Nanobody design against phosphonoacetate hydrolase

The target was phosphonoacetate hydrolase, or possibly one domain of it, and the binder was a nanobody of 113 residues.

Target sequence: MSTAPACPQCSLDNTYADGALWICADCGFEWSAAEAPANAVVVRDSNGNVLDAGDTVTVIKDLKVKGSSIPLKQGTVIRNIRLVEDDAEHIEGNSDKIKGLVLKTCFLRKA

Starting binder sequence: DVQLVESGGGLVQPGGSLRLSCAASESIASISNMAWYRQGPGEQRELVAVIDDDDILFYADSVKGRFTISRDNAKNMVYLLMSNLRPEDTAVYYCNRRNYPPWGQGTQVTVSS

The site consisted mostly of target loops: Arg44 to Gly48, Ile60 and Lys61, Ala88 and Glu89, and Thr105 to Phe107, with His90 and Lys104 on strands. Numbering runs sequentially along each chain, without an antibody scheme. Nothing was measured in the lab; all structures and effects were computed. Each trial modified the reference, meaning the best design up to that point.

Trial 1. F58V/N99S/P101T changed CDR2 and CDR3. The binder's Phe58 had rested against target Ile60, Lys61 and Phe107. Its Asn99 had hydrogen-bonded to the backbone of target Asp45 and touched Ser46 and Asn47, while its Pro101 only grazed Arg44. Under this variant, interaction with the target was predicted to be disfavoured, and the starting design remained the reference. No reliable binding arrangement emerged, so the new contacts were unknown. Valine and serine may have been too short to cover the same surfaces.

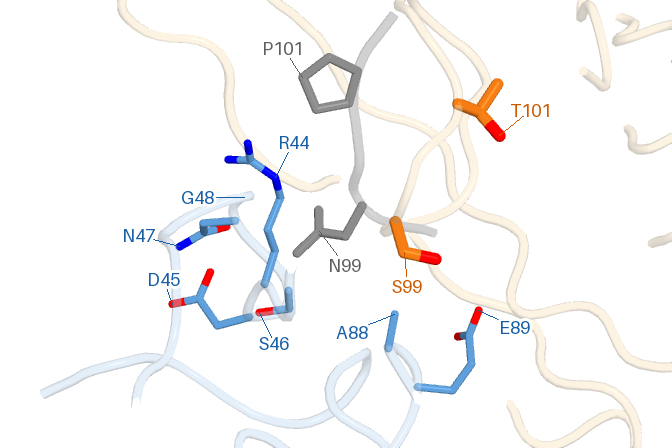
N99S/P101T laid onto the earlier pose near target Arg44 to Gly48 and Glu89, with old side chains in gray, new ones in orange and target residues in blue. Dashes in these pictures mark polar contacts in a single prediction; the text follows the consensus of the predictions, so the two can differ.

Trial 2. D52Y/F58I/Y100F replaced CDR2's Asp52, which had formed a salt bridge with target Lys104 and touched Phe107. It also replaced the binder's Phe58, beside target Ile60, Lys61 and Phe107, and CDR3's Tyr100, which lay against target Arg44. Swapped into the reference, these changes impaired predicted binding and were dropped. The variant could not be placed with confidence. Losing a charge partner for Lys104 or the broad ring at position 58 could each explain this.

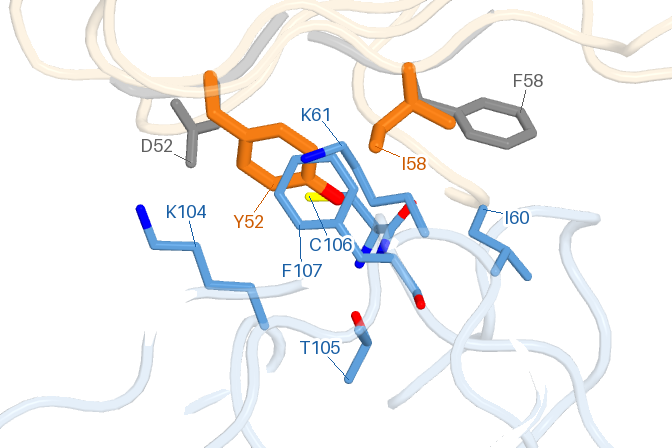
D52Y/F58I laid onto the earlier pose near target Ile60, Lys61, Lys104 and Phe107.

Trial 3. Y100E put an acid in place of the CDR3 tyrosine that lay against target Arg44. The predictions suggested that it might render the binder more potent at binding the target, and it became the reference. Glu100 stayed against Arg44 and added a salt bridge, although the binder's Asn33 lost its hydrogen bond to target Glu89. In this setting, pairing opposite charges probably outweighed that loss.

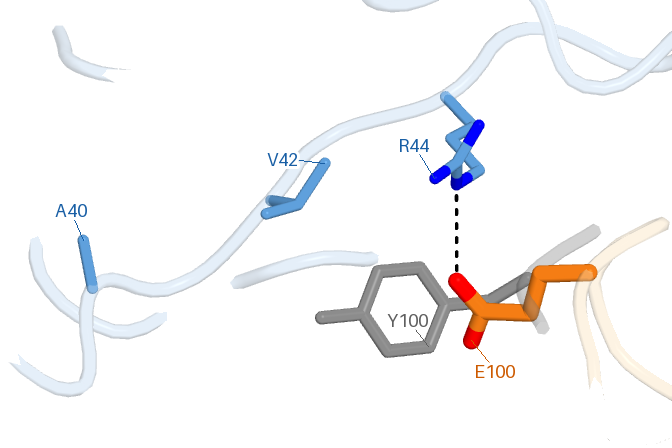
Y100E with target Ala40, Val42 and Arg44.

Trial 4. N33G/R98N/N99M altered CDR1's Asn33, which had touched target Cys106, and CDR3's Arg98, by then only skimming target Arg44, Asp45, Gly48, Ala88 and Glu89. The binder's Asn99 had lain against target Asn47 and Gly48, hydrogen-bonding to the Asn47 backbone. With these substitutions in place, modelled binding was stronger than for the reference, and all were carried forward. Met99 covered the same stretch without the hydrogen bond, Gly33 merely brushed Cys106, and Asn98 made light contacts that now included Thr105 and Cys106. The binder's Glu100 lost its salt bridge. The contacts did not explain the gain, and no single substitution could be credited.

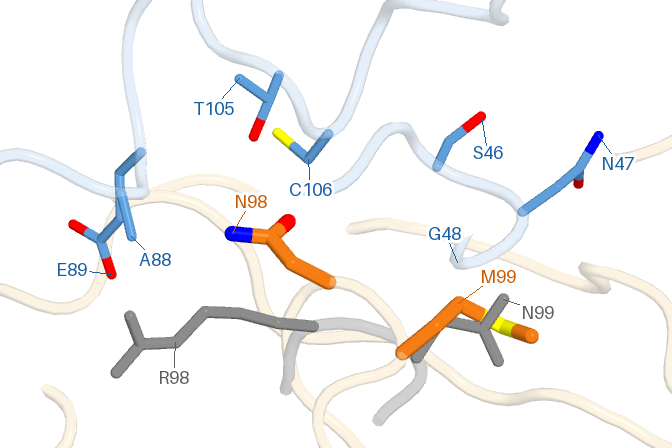
R98N/N99M with target Ser46 to Gly48, Glu89, Thr105 and Cys106.

Trial 5. D52W/L57E/N98H replaced the binder's Asp52, still paired with target Lys104 and touching Phe107. It also changed CDR2's Leu57, which grazed target Lys61, and CDR3's lightly engaged Asn98. Once they were introduced, the predicted interaction weakened greatly, and the reference stood. No dependable complex was obtained. As in trial 2, an aromatic ring had displaced a partner of Lys104, which made position 52 a suspect, though an unproven one.

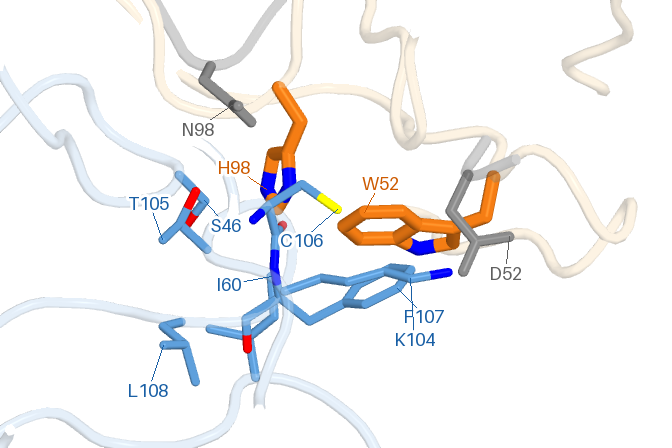
D52W/N98H laid onto the earlier pose near target Ser46, Ile60 and Lys104 to Phe107.

Trial 6. E100R reversed the charge of a CDR3 residue that now only brushed target Val42, Arg44 and Ala88. Under this variant, the computed interaction was essentially unaffected, and Glu100 was retained. Arg100 lay loosely near target Arg44, Ala88 and Glu89, while the binder's Asn98 gained a hydrogen bond to the Arg44 backbone. With the earlier salt bridge already gone, the reversal probably had little to disrupt.

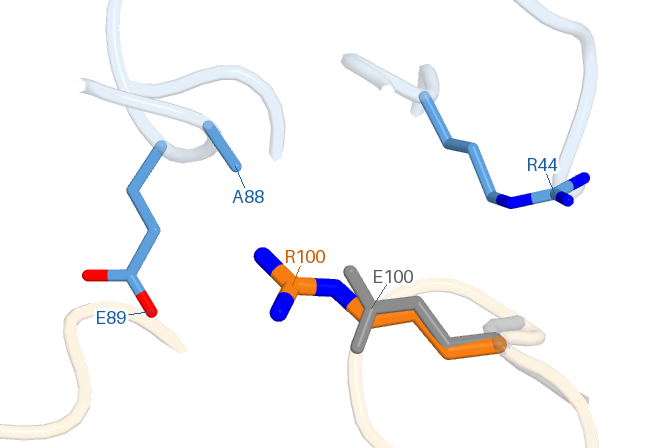
E100R with target Arg44, Ala88 and Glu89, the old binder laid onto the new pose.

Trial 7. D54E/L57E lengthened CDR2's Asp54, a salt-bridge partner of target Lys104, and replaced the binder's Leu57 at the edge of target Lys61. Swapped into the reference, the pair did not appreciably alter predicted binding and was not kept. Glu54 preserved the bridge, and Glu57 still only grazed Lys61. Position 54 appeared to accept either acid, although opposing effects of the two substitutions could not be excluded.

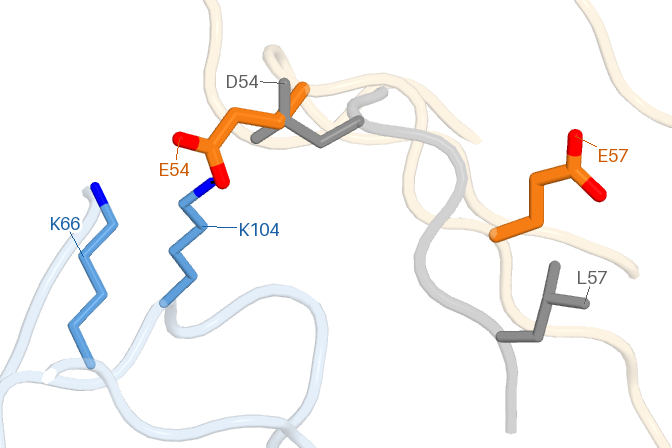
D54E/L57E with target Lys66 and Lys104.

Trial 8. I31L/G33N/N98G changed CDR1's Ile31 and Gly33, which had skimmed target Glu89 and Cys106 respectively. It also removed the side chain of the binder's Asn98, which had lightly touched target Arg44, Asp45, Gly48, Glu89, Thr105 and Cys106. The set was predicted to render the binder less potent and was discarded. Asn33 regained closer contact with Cys106, but neither Leu31 nor Gly98 held any lasting contact. The light contacts at position 98 may have mattered collectively, or glycine may have loosened the loop.

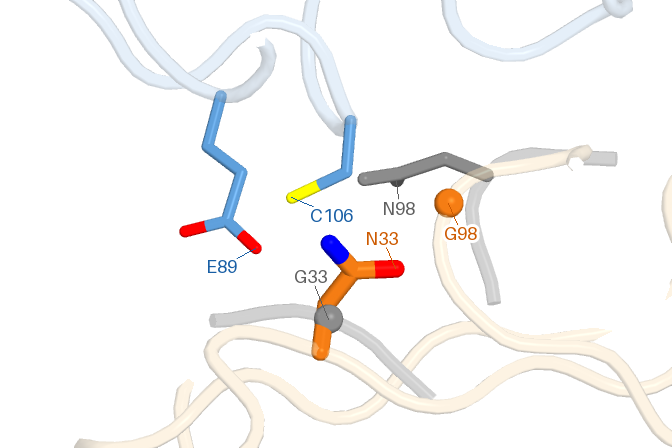
G33N/N98G with target Glu89 and Cys106, the old binder laid onto the new pose.

Trial 9. S30I/F58P replaced CDR1's Ser30, marginally in contact with target Glu89, and the binder's Phe58, against target Ile60, Lys61 and Phe107. With these in place, predicted binding was far weaker than for the reference, which was retained. The complex was too uncertain to describe. Proline lacks both the aromatic surface and a backbone NH, so it may have disturbed local structure as well as packing.

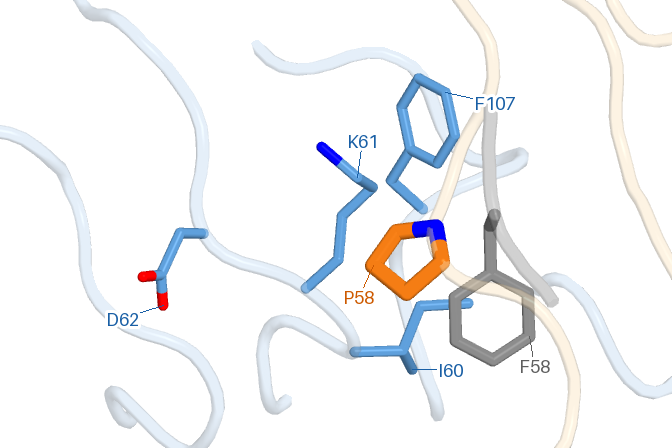
F58P laid onto the earlier pose near target Ile60, Lys61, Asp62 and Phe107.

Trial 10. I31Y/F58T/P101D changed the binder's Ile31 and Pro101, which had brushed target Glu89 and Arg44 respectively, and its Phe58 on the Ile60, Lys61 and Phe107 patch. Once they were introduced, the modelled interaction weakened sharply, and none was kept. Again no trustworthy arrangement emerged. Small, polar threonine would cover that largely nonpolar patch poorly, although the other substitutions could have contributed.

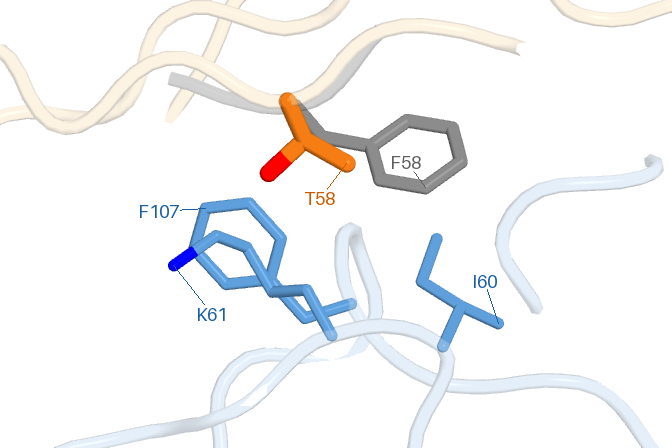
F58T laid onto the earlier pose near target Ile60, Lys61 and Phe107.

Trial 11. S32V/I56V replaced CDR1's Ser32, which had touched target Glu89 and Lys104 and hydrogen-bonded to Glu89 through both side chain and backbone. It also shortened CDR2's Ile56, against target Lys61 and Phe107. Under this variant, the interaction was predicted to be favoured, and it became the reference. Both valines preserved the packing, and Val32 kept the backbone hydrogen bond. The binder's Asn98 gained a hydrogen bond to the target's Arg44 backbone and closer contact with Asp45. Valine may have suited the carbon stems of Glu89 and Lys104, but neither substitution was tested alone.

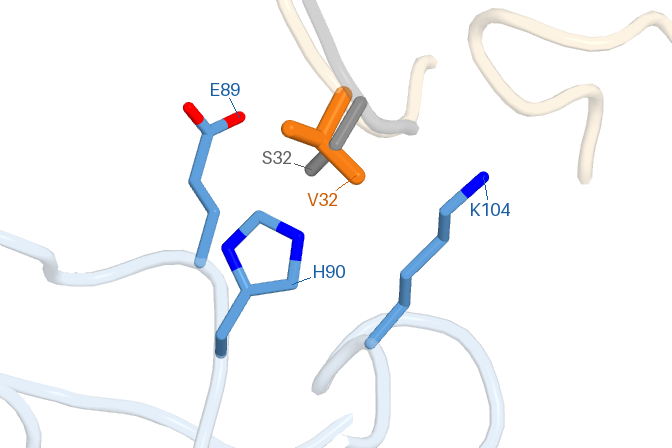
S32V with target Glu89, His90 and Lys104.

Trial 12. N98Y enlarged the CDR3 asparagine, which now lay against target Arg44 and Asp45 and hydrogen-bonded to Thr105 and the Arg44 backbone. Swapped into the reference, it impaired computed binding, so Asn98 stayed. Tyr98 instead rested against target Glu89 and Cys106, without those hydrogen bonds. A compact amide apparently linked the two target loops in a way that the ring could not.

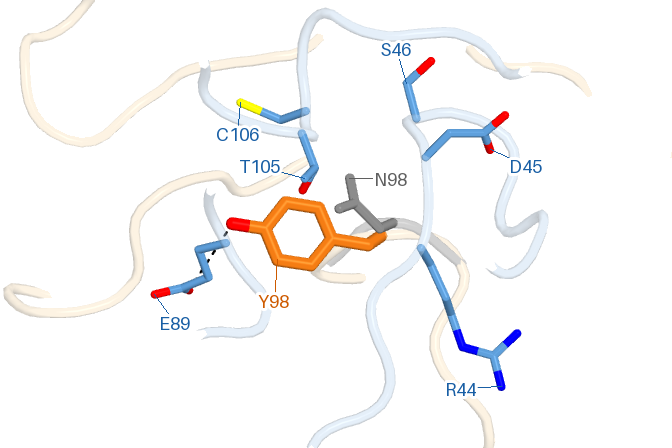
N98Y with target Arg44 to Ser46, Glu89, Thr105 and Cys106.

Trial 13. V32N put a polar side chain in place of the CDR1 valine, which had touched target Glu89 and Lys104 and hydrogen-bonded to Glu89 through its backbone. It was predicted to render the binder less potent and was dropped. Asn32 touched the same residues but lost the hydrogen bond. Its amide may have been partly shielded from water without gaining a partner.

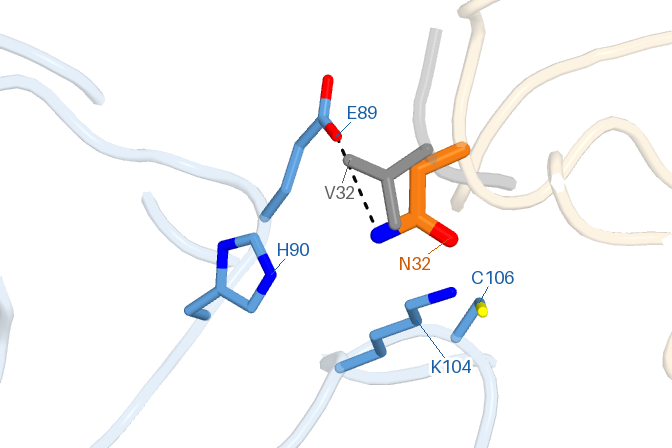
V32N with target Glu89, His90, Lys104 and Cys106.

Trial 14. L57E, on its own, replaced the CDR2 leucine that grazed target Lys61. With it in place, predicted binding was stronger than for the reference, and it was carried forward. Glu57 also only grazed Lys61, so direct contacts did not explain the gain. Longer-range attraction to the lysine was possible, but the substitution had brought no benefit alongside D54E in trial 7, so its value seemed to depend on context.

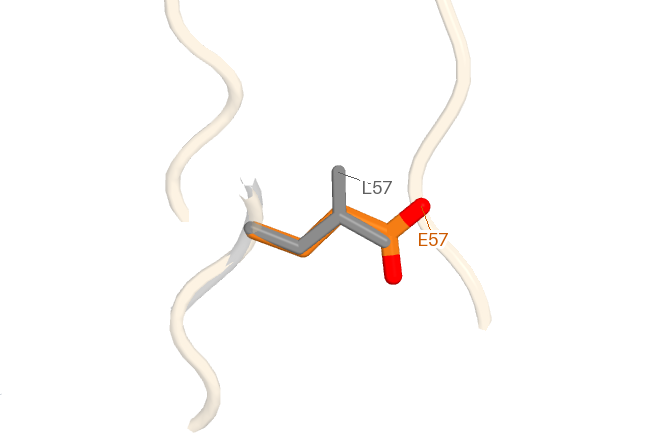
L57E, with no target residue close enough to be drawn.

Trial 15. V32L/V56I/F58L changed the binder's Val32, against target Glu89 and Lys104, and its Val56 and Phe58, which shared target Lys61 and Phe107, with Phe58 also reaching Ile60. Once they were introduced, the predicted interaction weakened greatly, and the reference stood. Positions 56 and 58 kept their neighbours, and the binder's Glu57 gained a backbone hydrogen bond to Lys61. Leu32 additionally reached target His90 but lost the backbone hydrogen bond to Glu89. The contacts hardly accounted for so large a drop; poorer shape matching was one possibility.

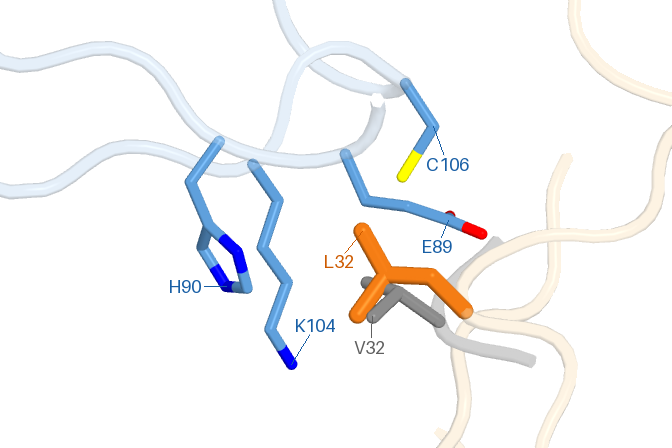
V32L with target Glu89, His90, Lys104 and Cys106.

Trial 16. M34V/E100R/P101D changed CDR1's Met34, which had no persistent target contact, and CDR3's Glu100 and Pro101, both just brushing target Arg44. Under this variant, the computed interaction was favoured, and it became the reference. Arg100 formed a salt bridge with target Glu89, while Val34 and Asp101 made no lasting contact. The binder's Asn98 drew closer to Arg44, and its Val32 lost the backbone hydrogen bond to Glu89. The new bridge plausibly helped, but E100R alone had been neutral in trial 6, so it probably depended on other substitutions.

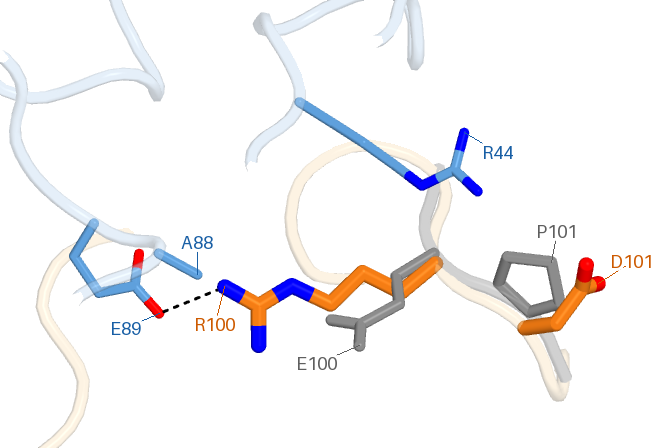
E100R/P101D with target Arg44, Ala88 and Glu89.

The trial 16 design was the best overall, with a confidently modelled interface and far better predicted binding than the start. It carried S32V/N33G/M34V/I56V/L57E/R98N/N99M/Y100R/P101D.

Final binder sequence: DVQLVESGGGLVQPGGSLRLSCAASESIASIVGVAWYRQGPGEQRELVAVIDDDDVEFYADSVKGRFTISRDNAKNMVYLLMSNLRPEDTAVYYCNRNMRDPWGQGTQVTVSS

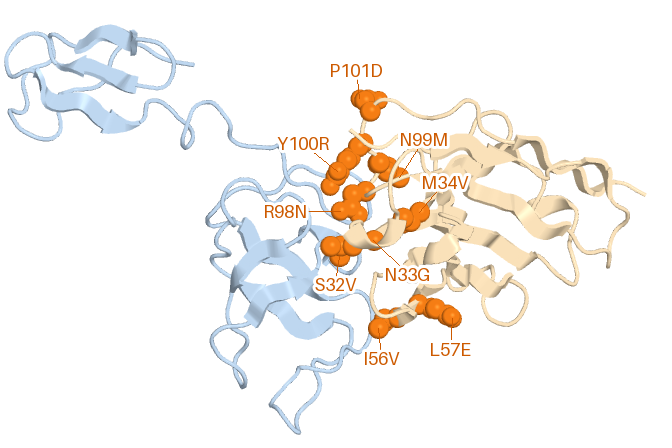
The whole final complex, with the target pale blue, the binder pale orange and side chains that differ from the start as orange spheres.

The predictions favoured a binder that met target Lys104 with acids at positions 52, 53 and 54, and covered the patch around target Ile60, Lys61, Cys106 and Phe107 with Val50, Val56 and the ring of Phe58. In CDR1, they favoured a compact, nonpolar Val32 against target Glu89 and Lys104. In CDR3, Arg97 and Arg100 paired with target Glu89, the small amide of Asn98 linked target Arg44 and Thr105, and Met99 covered target Asn47 and Gly48. Framework Tyr37 hydrogen-bonded to the target's Ser46 backbone, and Glu57 helped in one setting from the periphery.

The clearest substitutions to avoid were tyrosine at binder position 98 and asparagine at 32, each of which lowered predicted binding on its own. Every variant that replaced Phe58 or put an aromatic residue at 52 also fared worse, although always in company with other substitutions.